User: What surface does the binder cover on this target, a threonyl-tRNA synthetase editing domain-containing protein?

Target sequence: MKLLMIYASRFAYQPMSKTLDDFTDETQGAEFEQVLVAFIHAEKQDEADPKGVEDKLLKNLKWAAKKNDTQKIVLHSFAHLAESKADAHFTKEIFDRVEVRLEKADYTTSQTPFGYFLDLDLQAPGISQARIFKGF

Starting minibinder: GEEEEFIDVGGRRISFEEFLEIFFILMDYVSKKYPGADDYTLLLKSLSEEELKEILDFLKKYLKNVKGFSDEEVAEFLKFFKKFFLGQ

This is the structural model for those sequences.
Amino acid sequence: MKLLMIYASRFAYQPMSKTLDDFTDETQGAEFEQVLVAFIHAEKQDEADPKGVEDKLLKNLKWAAKKNDTQKIVLHSFAHLAESKADAHFTKEIFDRVEVRLEKADYTTSQTPFGYFLDLDLQAPGISQARIFKGF
Amino acid sequence: GEEEEFIDVGGRRISFEEFLEIFFILMDYVSKKYPGADDYTLLLKSLSEEELKEILDFLKKYLKNVKGFSDEEVAEFLKFFKKFFLGQ
Repeated sequence: MKLLMIYASRFAYQPMSKTLDDFTDETQGAEFEQVLVAFIHAEKQDEADPKGVEDKLLKNLKWAAKKNDTQKIVLHSFAHLAESKADAHFTKEIFDRVEVRLEKADYTTSQTPFGYFLDLDLQAPGISQARIFKGF
Repeated sequence: GEEEEFIDVGGRRISFEEFLEIFFILMDYVSKKYPGADDYTLLLKSLSEEELKEILDFLKKYLKNVKGFSDEEVAEFLKFFKKFFLGQ
């Protein structure tokens, strides 16, 4: 799994066009302030150890959010690397389980809609701790 | 709205989604070149000038040959990338 975490002073998205038919229709955008945005690429190999990947994802999200003094987290699935991508439903299941665990830990979490091209708007501080890339 | 959020590099408009695509292509290359690292932000900052040049040369070739960037657009993208991720 590849994970880019960006702490944003502002993050917004707008659904533009649907790319997968078997996910819920979403036409409303959203906007967040002082939020950790996680850009997540689930890889085919993650399907072999879903619990291990889930635990590492959760641990890194909590760590990065704490470093940036926020309890707000947005999960965004980025699946443009077709060569190594996991199944979209596998990825959604991990996101849903991680969201439940984050909410129980007093984080406010949201997911961007699956199966859409989104317009993304992001304002981030110039500090290096606000931009973290992990692979596991 | 009629306007999308984008990054302007040498007169080329790049959506943040296209930026993420380019970023993850680059990071896939980096992860294969340096297997066993788990924090690639720290890795990129720890590279020698020569090692970083090899990484950036890969990015230049990808931008030019796959994404169709001009030499000016490549130069401006590399300047943005260094500032955004490396603090340079």

Model: It covers a largely hydrophobic face of the target's strands, including Leu4, Phe39, Leu120 and Phe133, and a loop carrying Phe78. The binder's first helix lies across this face, with loops and other helices at the edges. All structures and binding effects here are model predictions, not experimental findings.

User: What does the first candidate, E4M, do?

Model: Predicted binding is stronger. The binder's loop residue Glu4 has no stable contact, whereas Met4 forms a backbone hydrogen bond with target Leu122. Binder Glu2 pairs similarly with target Ala124, suggesting that the loop settles along the strand's edge. The swap is kept.

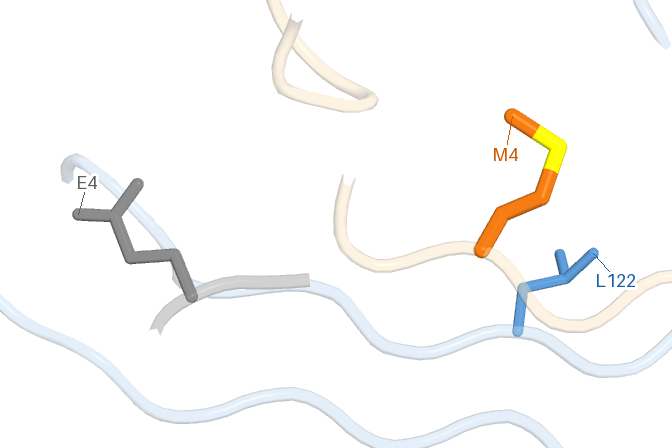
E4M near target Leu122, with the old binder laid onto the new pose, the old side chain gray, the new one orange and target residues blue. These views use one predicted model apiece and draw its polar contacts as dashes; the text follows the consensus of the predictions, so the two can differ.

User: What about adding E3S/M4F?

Model: Predicted binding is essentially unchanged. Binder Ser3 gives up glutamate's hydrogen bond and packing with target Gln123, while Phe4 retains the backbone bond to target Leu122, which needs no particular side chain. Neither swap is adopted here.

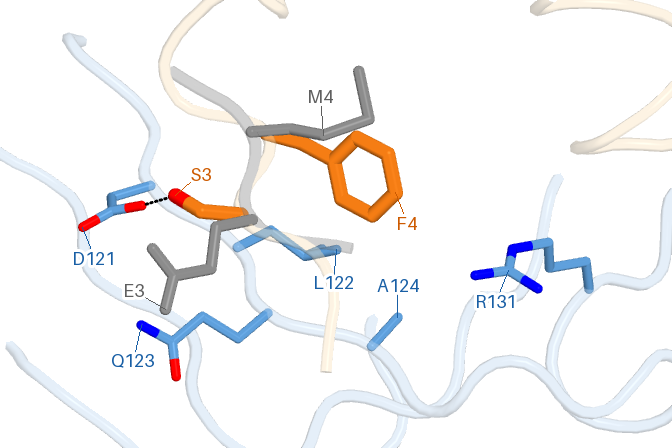
E3S/M4F beside target Leu122 and Gln123.

User: And F24K/F85M?

Model: This pair is predicted to destabilize the complex severely. In the best design so far, binder Phe24 contacts target Lys2, Phe39, His41, Phe78 and Leu81, and binder Phe85 contacts target Leu4 and Phe133. Putting a charge in that oily patch could be costly, but the candidate's placement is too uncertain to describe new contacts.

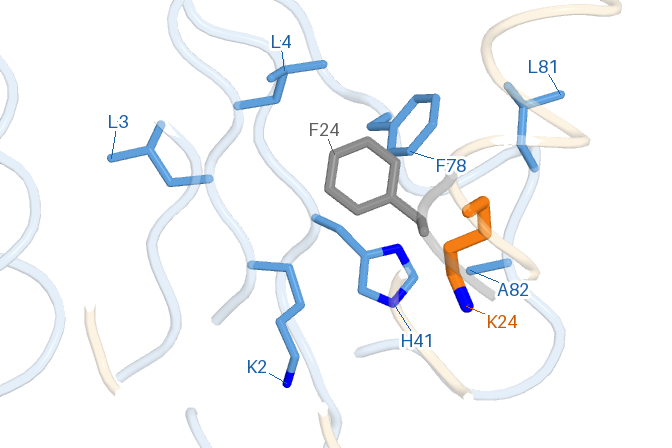
F24K near target Lys2, His41 and Phe78.

User: How does E2V/E3S/E5S fare?

Model: Predicted binding is improved. Binder Val2 keeps the backbone bond to target Ala124 but loses glutamate's salt bridge to Arg131, and Ser3 only grazes target Gln123. Binder Ser5 gains a hydrogen bond through its backbone to target Asp121, which Glu5 hardly reached. Less negative charge near that aspartate may help, though no swap is isolated. All three carry forward.

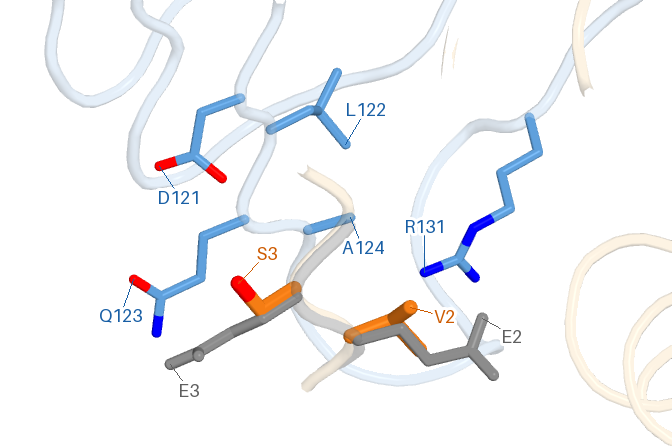
E2V and E3S near target Gln123, Ala124 and Arg131.

User: What happens with E17Q/F24V/D39L?

Model: Predicted binding is much weaker, so these are dropped. In the binder's first helix, Val24 retains only target Phe78 from phenylalanine's broad set of partners, and Gln17 rests against target Phe117. Binder Leu39 still touches target Lys134 but cannot make aspartate's salt bridge. Both lost packing and lost charge pairing could contribute.

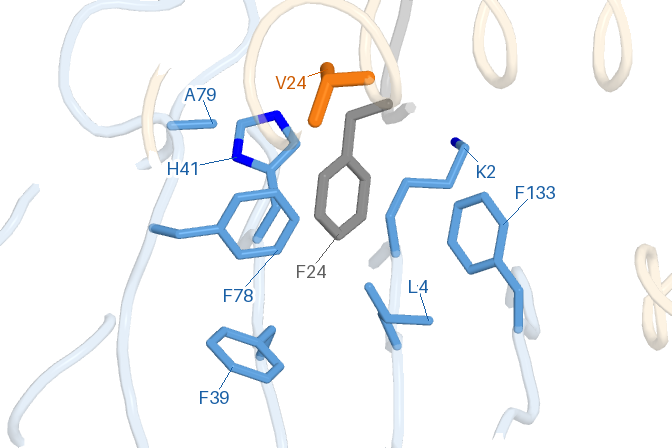
F24V near target Phe39, Phe78 and Phe133.

User: What comes of E21Q/T41V?

Model: Together they are predicted to strengthen binding. Binder Gln21 lies against target Phe78 and Leu81, where glutamate made little contact. In the second helix, Val41 trades threonine's hydrogen bonds to the target backbone for packing against Arg131 and Ile132. Binder Asp39 shifts from target Lys134 to the Phe133 backbone. Better nonpolar contact may outweigh the lost bonds, and both swaps stay.

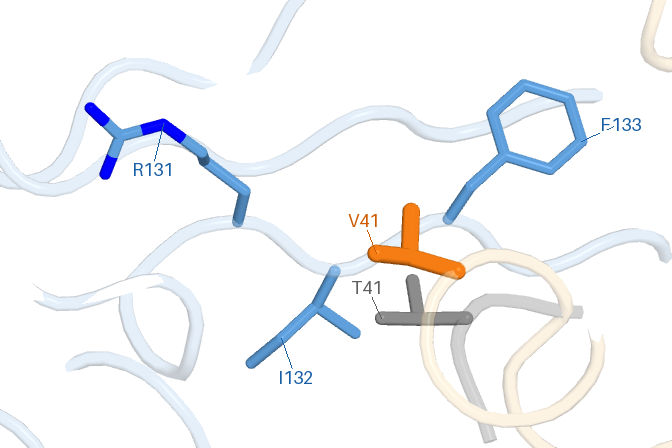
T41V beside target Arg131, Ile132 and Phe133.

User: And E17Y/D39N?

Model: The pair is computed to be favorable, giving a new best design so far. Binder Glu17 contacted only target Phe78. Tyr17 adds packing with His76, Ala79 and Leu120, and hydrogen bonds to His76 and the Ala79 backbone. A ring with a polar tip seems suited to this mixed surface. Binder Asn39 keeps aspartate's contacts, though its share of the gain is unknown.

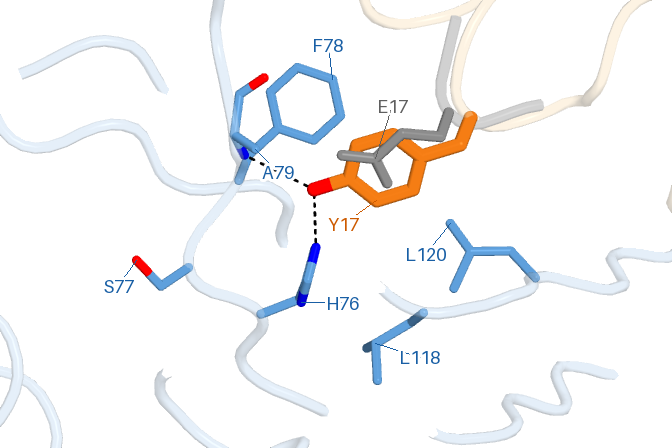
E17Y among target His76, Phe78, Ala79 and Leu120.

User: What does Q21W/F24N/F84E do?

Model: Predicted binding is sharply reduced. Binder Asn24 replaces extensive ring packing with a hydrogen bond to target His41, and Trp21 leaves target Phe78 and Leu81 for Ala82. In the fourth helix, Glu84 forms a salt bridge with target Arg131 but loses phenylalanine's contact with Ile6. The new polar bonds apparently cannot compensate, and the set is discarded.

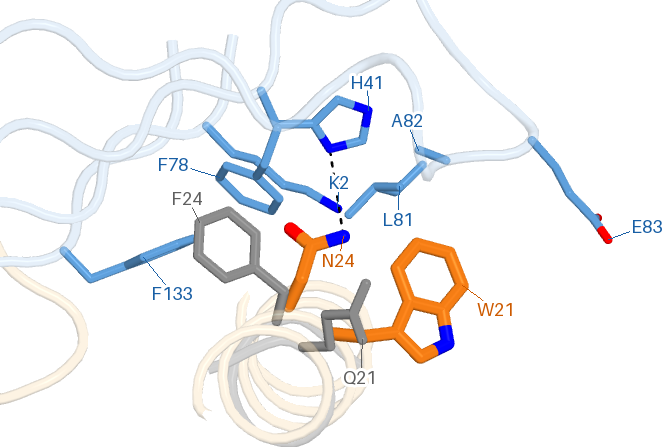
Q21W and F24N near target His41, Phe78 and Ala82.

User: How about G1Y/F84P?

Model: It is predicted to weaken binding greatly and is not kept. Binder Tyr1 reaches target Ala124 and Pro125, where glycine had no lasting contact. Pro84, however, loses the packing on target Ile6 and the backbone bond to Arg131. Proline may also distort the binder's helix.

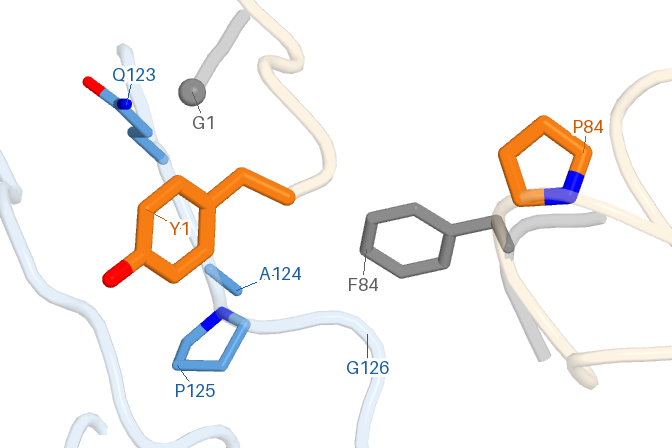
G1Y/F84P with target Ala124 and Pro125, the old binder laid onto the new pose.

User: What about I25Q?

Model: Predicted binding is weaker, so isoleucine stays. Binder Ile25 sits against target His80, whereas Gln25 moves to Leu81, which binder Gln21 no longer touches. Isoleucine may fit this target loop better.

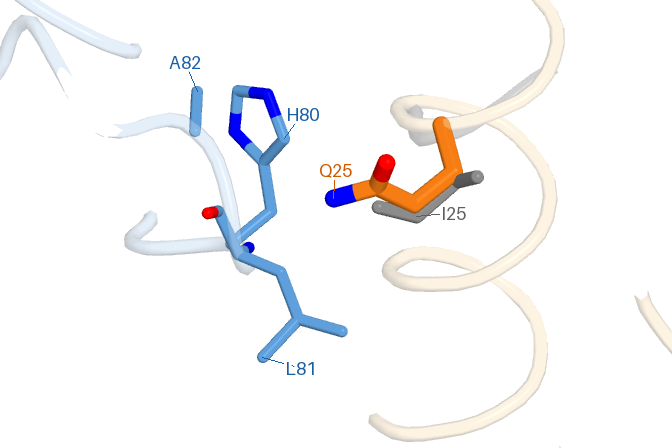
I25Q beside target His80 and Leu81.

User: And F24M?

Model: The swap is computed to be unfavorable and is set aside. Binder Met24 retains target Lys2, Leu4, Phe78 and Phe133 and adds Leu81, but loses Phe39 and His80. A flexible hydrophobic chain seems only a partial substitute for a flat ring among these aromatic residues.

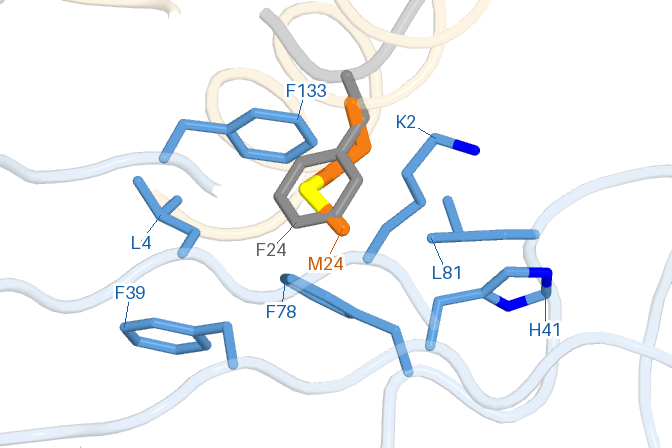
F24M among target Leu4, Phe39, Phe78 and Phe133.

User: What is the result of I25L/D28V/Y40R?

Model: Predicted binding is far weaker, and none carries forward. Binder Leu25 and Val28 lose, respectively, the packing and the hydrogen bond with target His80. Binder Arg40 still touches target Phe133, but lacks tyrosine's backbone bond to it and brings positive charge near target Lys2, probably adding repulsion.

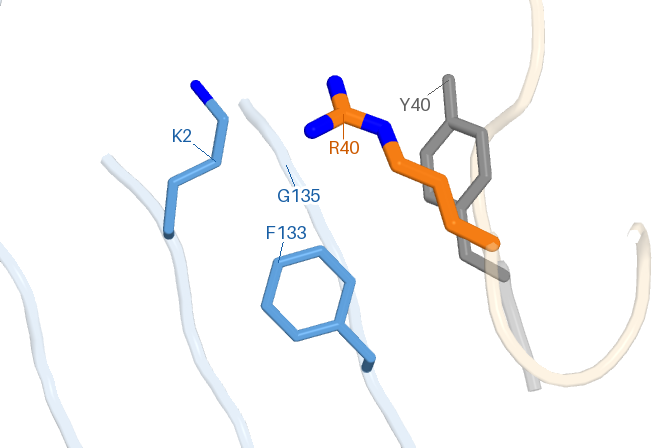
Y40R near target Lys2 and Phe133.

User: How does F16L/Y17E/K45E compare?

Model: Predicted binding is reduced, so the set is dropped. Binder Leu16 retains target Leu120 and Leu122, and Glu45 still hydrogen bonds to target Ser128. Binder Glu17 keeps only target Phe78 from tyrosine's network, the most visible loss but not a proven cause.

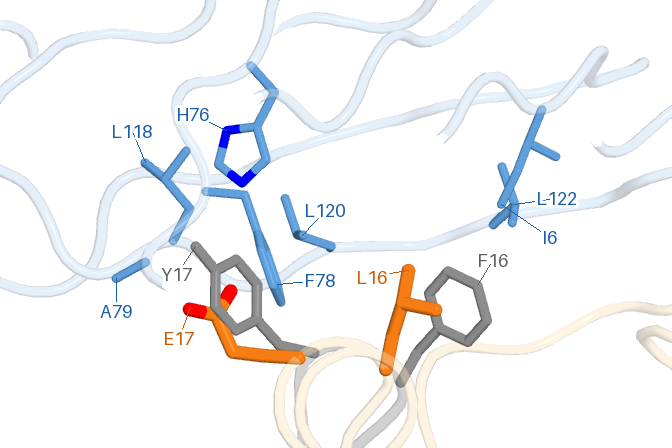
F16L and Y17E near target His76, Phe78, Leu120 and Leu122.

User: What about I25L/Y40L?

Model: These are predicted to destabilize the complex and are not adopted. Binder Leu40 preserves tyrosine's backbone bond and packing with target Phe133, but neighboring Asn39 loses its hold on that strand. Binder Leu25 leaves target His80 and just brushes Leu81. Either swap could be responsible.

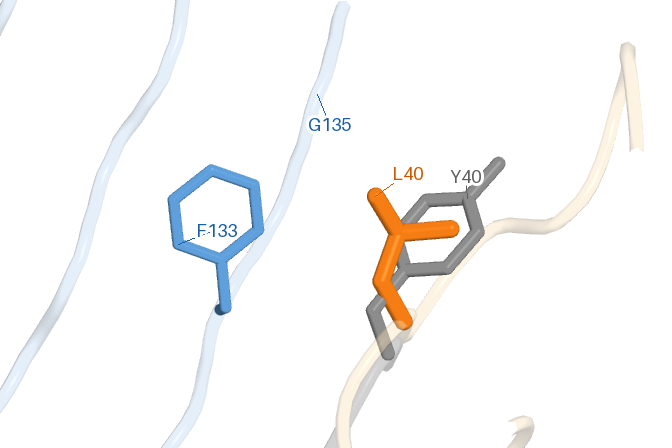
Y40L beside target Phe133 and Gly135.

User: And G1F/F24E?

Model: The pair is computed to be strongly unfavorable and is discarded. Binder Phe1 adds contacts that glycine lacked, with target Ser9, Ala124 and Pro125. Binder Glu24 gains a salt bridge to target Lys2 and a hydrogen bond to His41, but loses Leu4, Phe39, His80 and Phe133. Charge pairing appears a poor exchange for that packing.

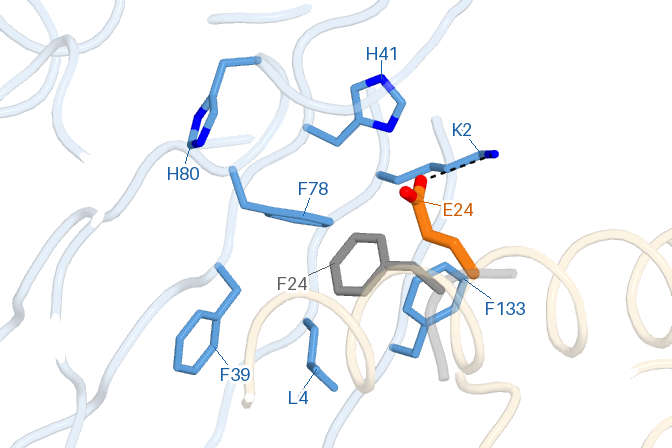
F24E near target Lys2, His41 and Phe78.

User: What does I25A do?

Model: It is predicted to weaken binding, so Ile25 remains. Alanine scarcely reaches target His80, and binder Tyr17 loses target His76 and Leu120. Isoleucine's bulk may help seat the helix.

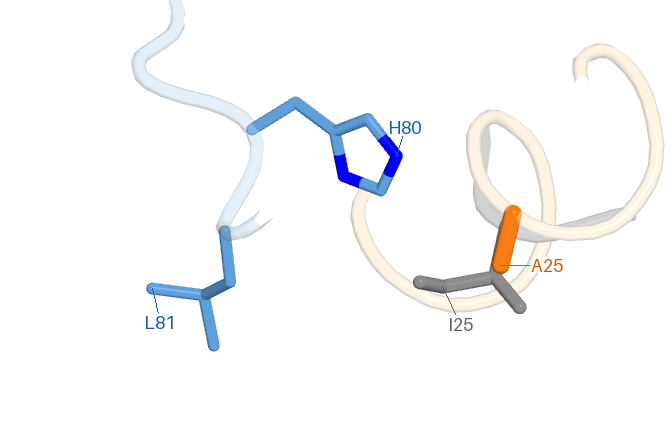
I25A beside target His80 and Leu81.

User: How does F16Y/Q21M/F23Y fare?

Model: Predicted binding is greatly reduced, and these are dropped. Binder Tyr16 keeps the target's two leucines and adds Phe39. Binder Met21 loses target Phe78 and the bond to the Ala79 backbone, while Tyr23 keeps target Leu4 but loses Phe133. Two extra hydroxyls on a hydrophobic face may add to the cost.

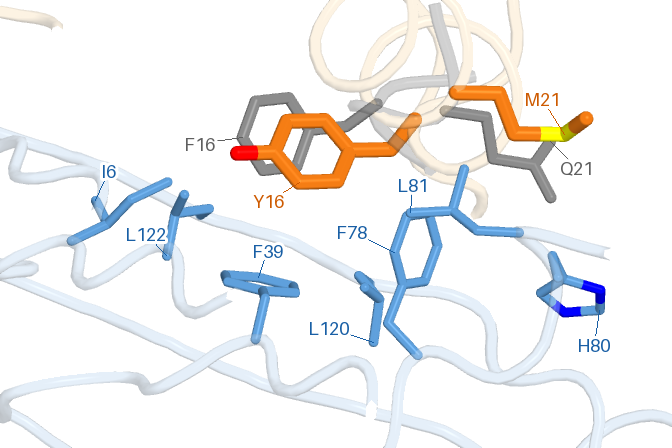
F16Y and Q21M near target Phe39, Leu81, Leu120 and Leu122.

User: What about F16V?

Model: Predicted binding is about the same, and Phe16 stays. Binder Val16 holds target Leu120 but not Leu122, so a ring seems optional here. Binder Tyr17 also loses target His76 and Leu120, which cautions against treating those contacts as essential.

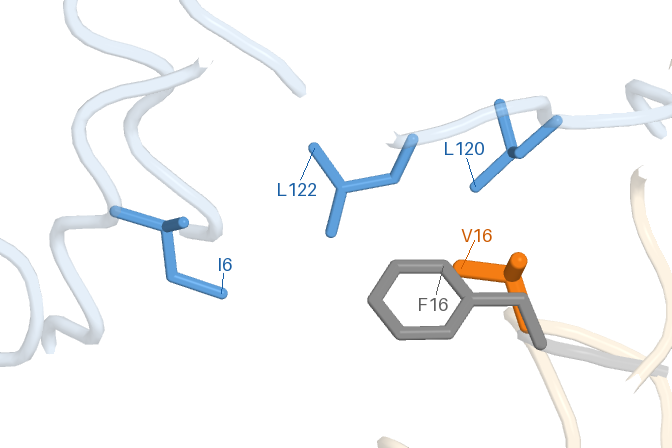
F16V near target Leu120 and Leu122.

User: And F24L?

Model: Predicted binding is much weaker, so the swap is dropped. Of phenylalanine's partners, binder Leu24 keeps only target Phe133. Hydrophobicity alone seems insufficient: branched leucine apparently cannot span the site as the ring does, or as methionine partly does.

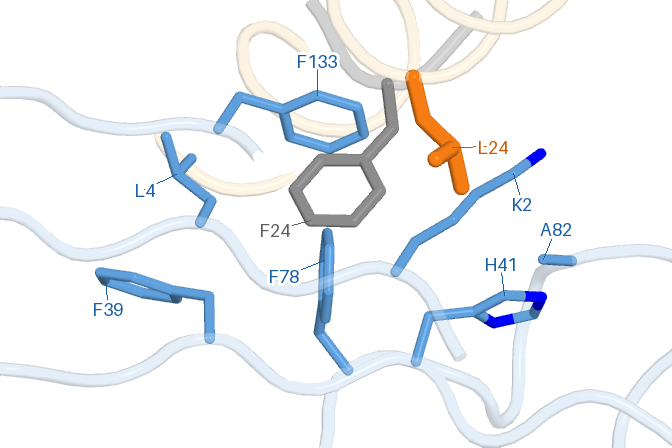
F24L near target Phe39, Phe78 and Phe133.

User: Which design is best overall?

Model: It is the candidate carrying E2V/E3S/E4M/E5S/E17Y/E21Q/D39N/T41V. Its predicted binding is far stronger than the starting design's, and its interface is modelled with confidence.

Final sequence: GVSMSFIDVGGRRISFYEFLQIFFILMDYVSKKYPGADNYVLLLKSLSEEELKEILDFLKKYLKNVKGFSDEEVAEFLKFFKKFFLGQ

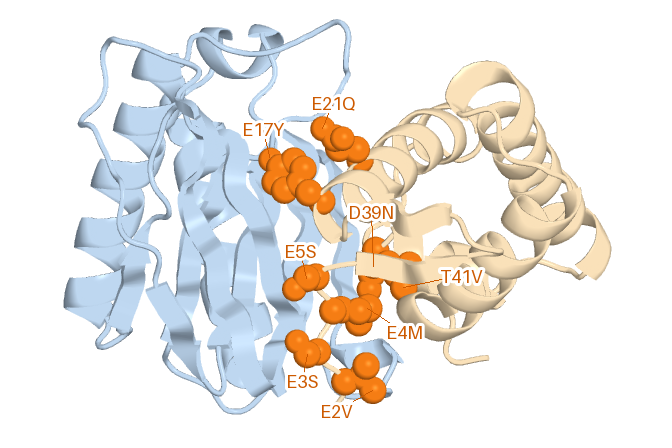
The final complex, with the target pale blue, the binder pale orange and side chains that differ from the start as orange spheres.

User: What does this target want from a binder?

Model: The predictions favor a hydrophobic center built on binder Phe24, supported by Leu20, Phe23 and Met27, over target Leu4, Phe39, Phe78 and Phe133. Along the target's loop, they favor binder Ile25 against His80, with Tyr17 and Gln21 combining packing and hydrogen bonds, though those two are tested only alongside other swaps. Binder position 16 tolerates a smaller hydrophobic residue.

At the edges, they favor a less acidic N-terminal loop pairing with the backbone of target Leu122, binder Asn39, Tyr40 and Val41 along the target's Arg131 to Phe133 strand, and binder Phe84 against target Ile6.

The predictions argue against replacing binder Phe24, even with another hydrophobic residue, and against alanine or glutamine at 25. Evidence from combined swaps also discourages proline at binder position 84, positive charge near target Lys2, and giving up broad packing for a salt bridge.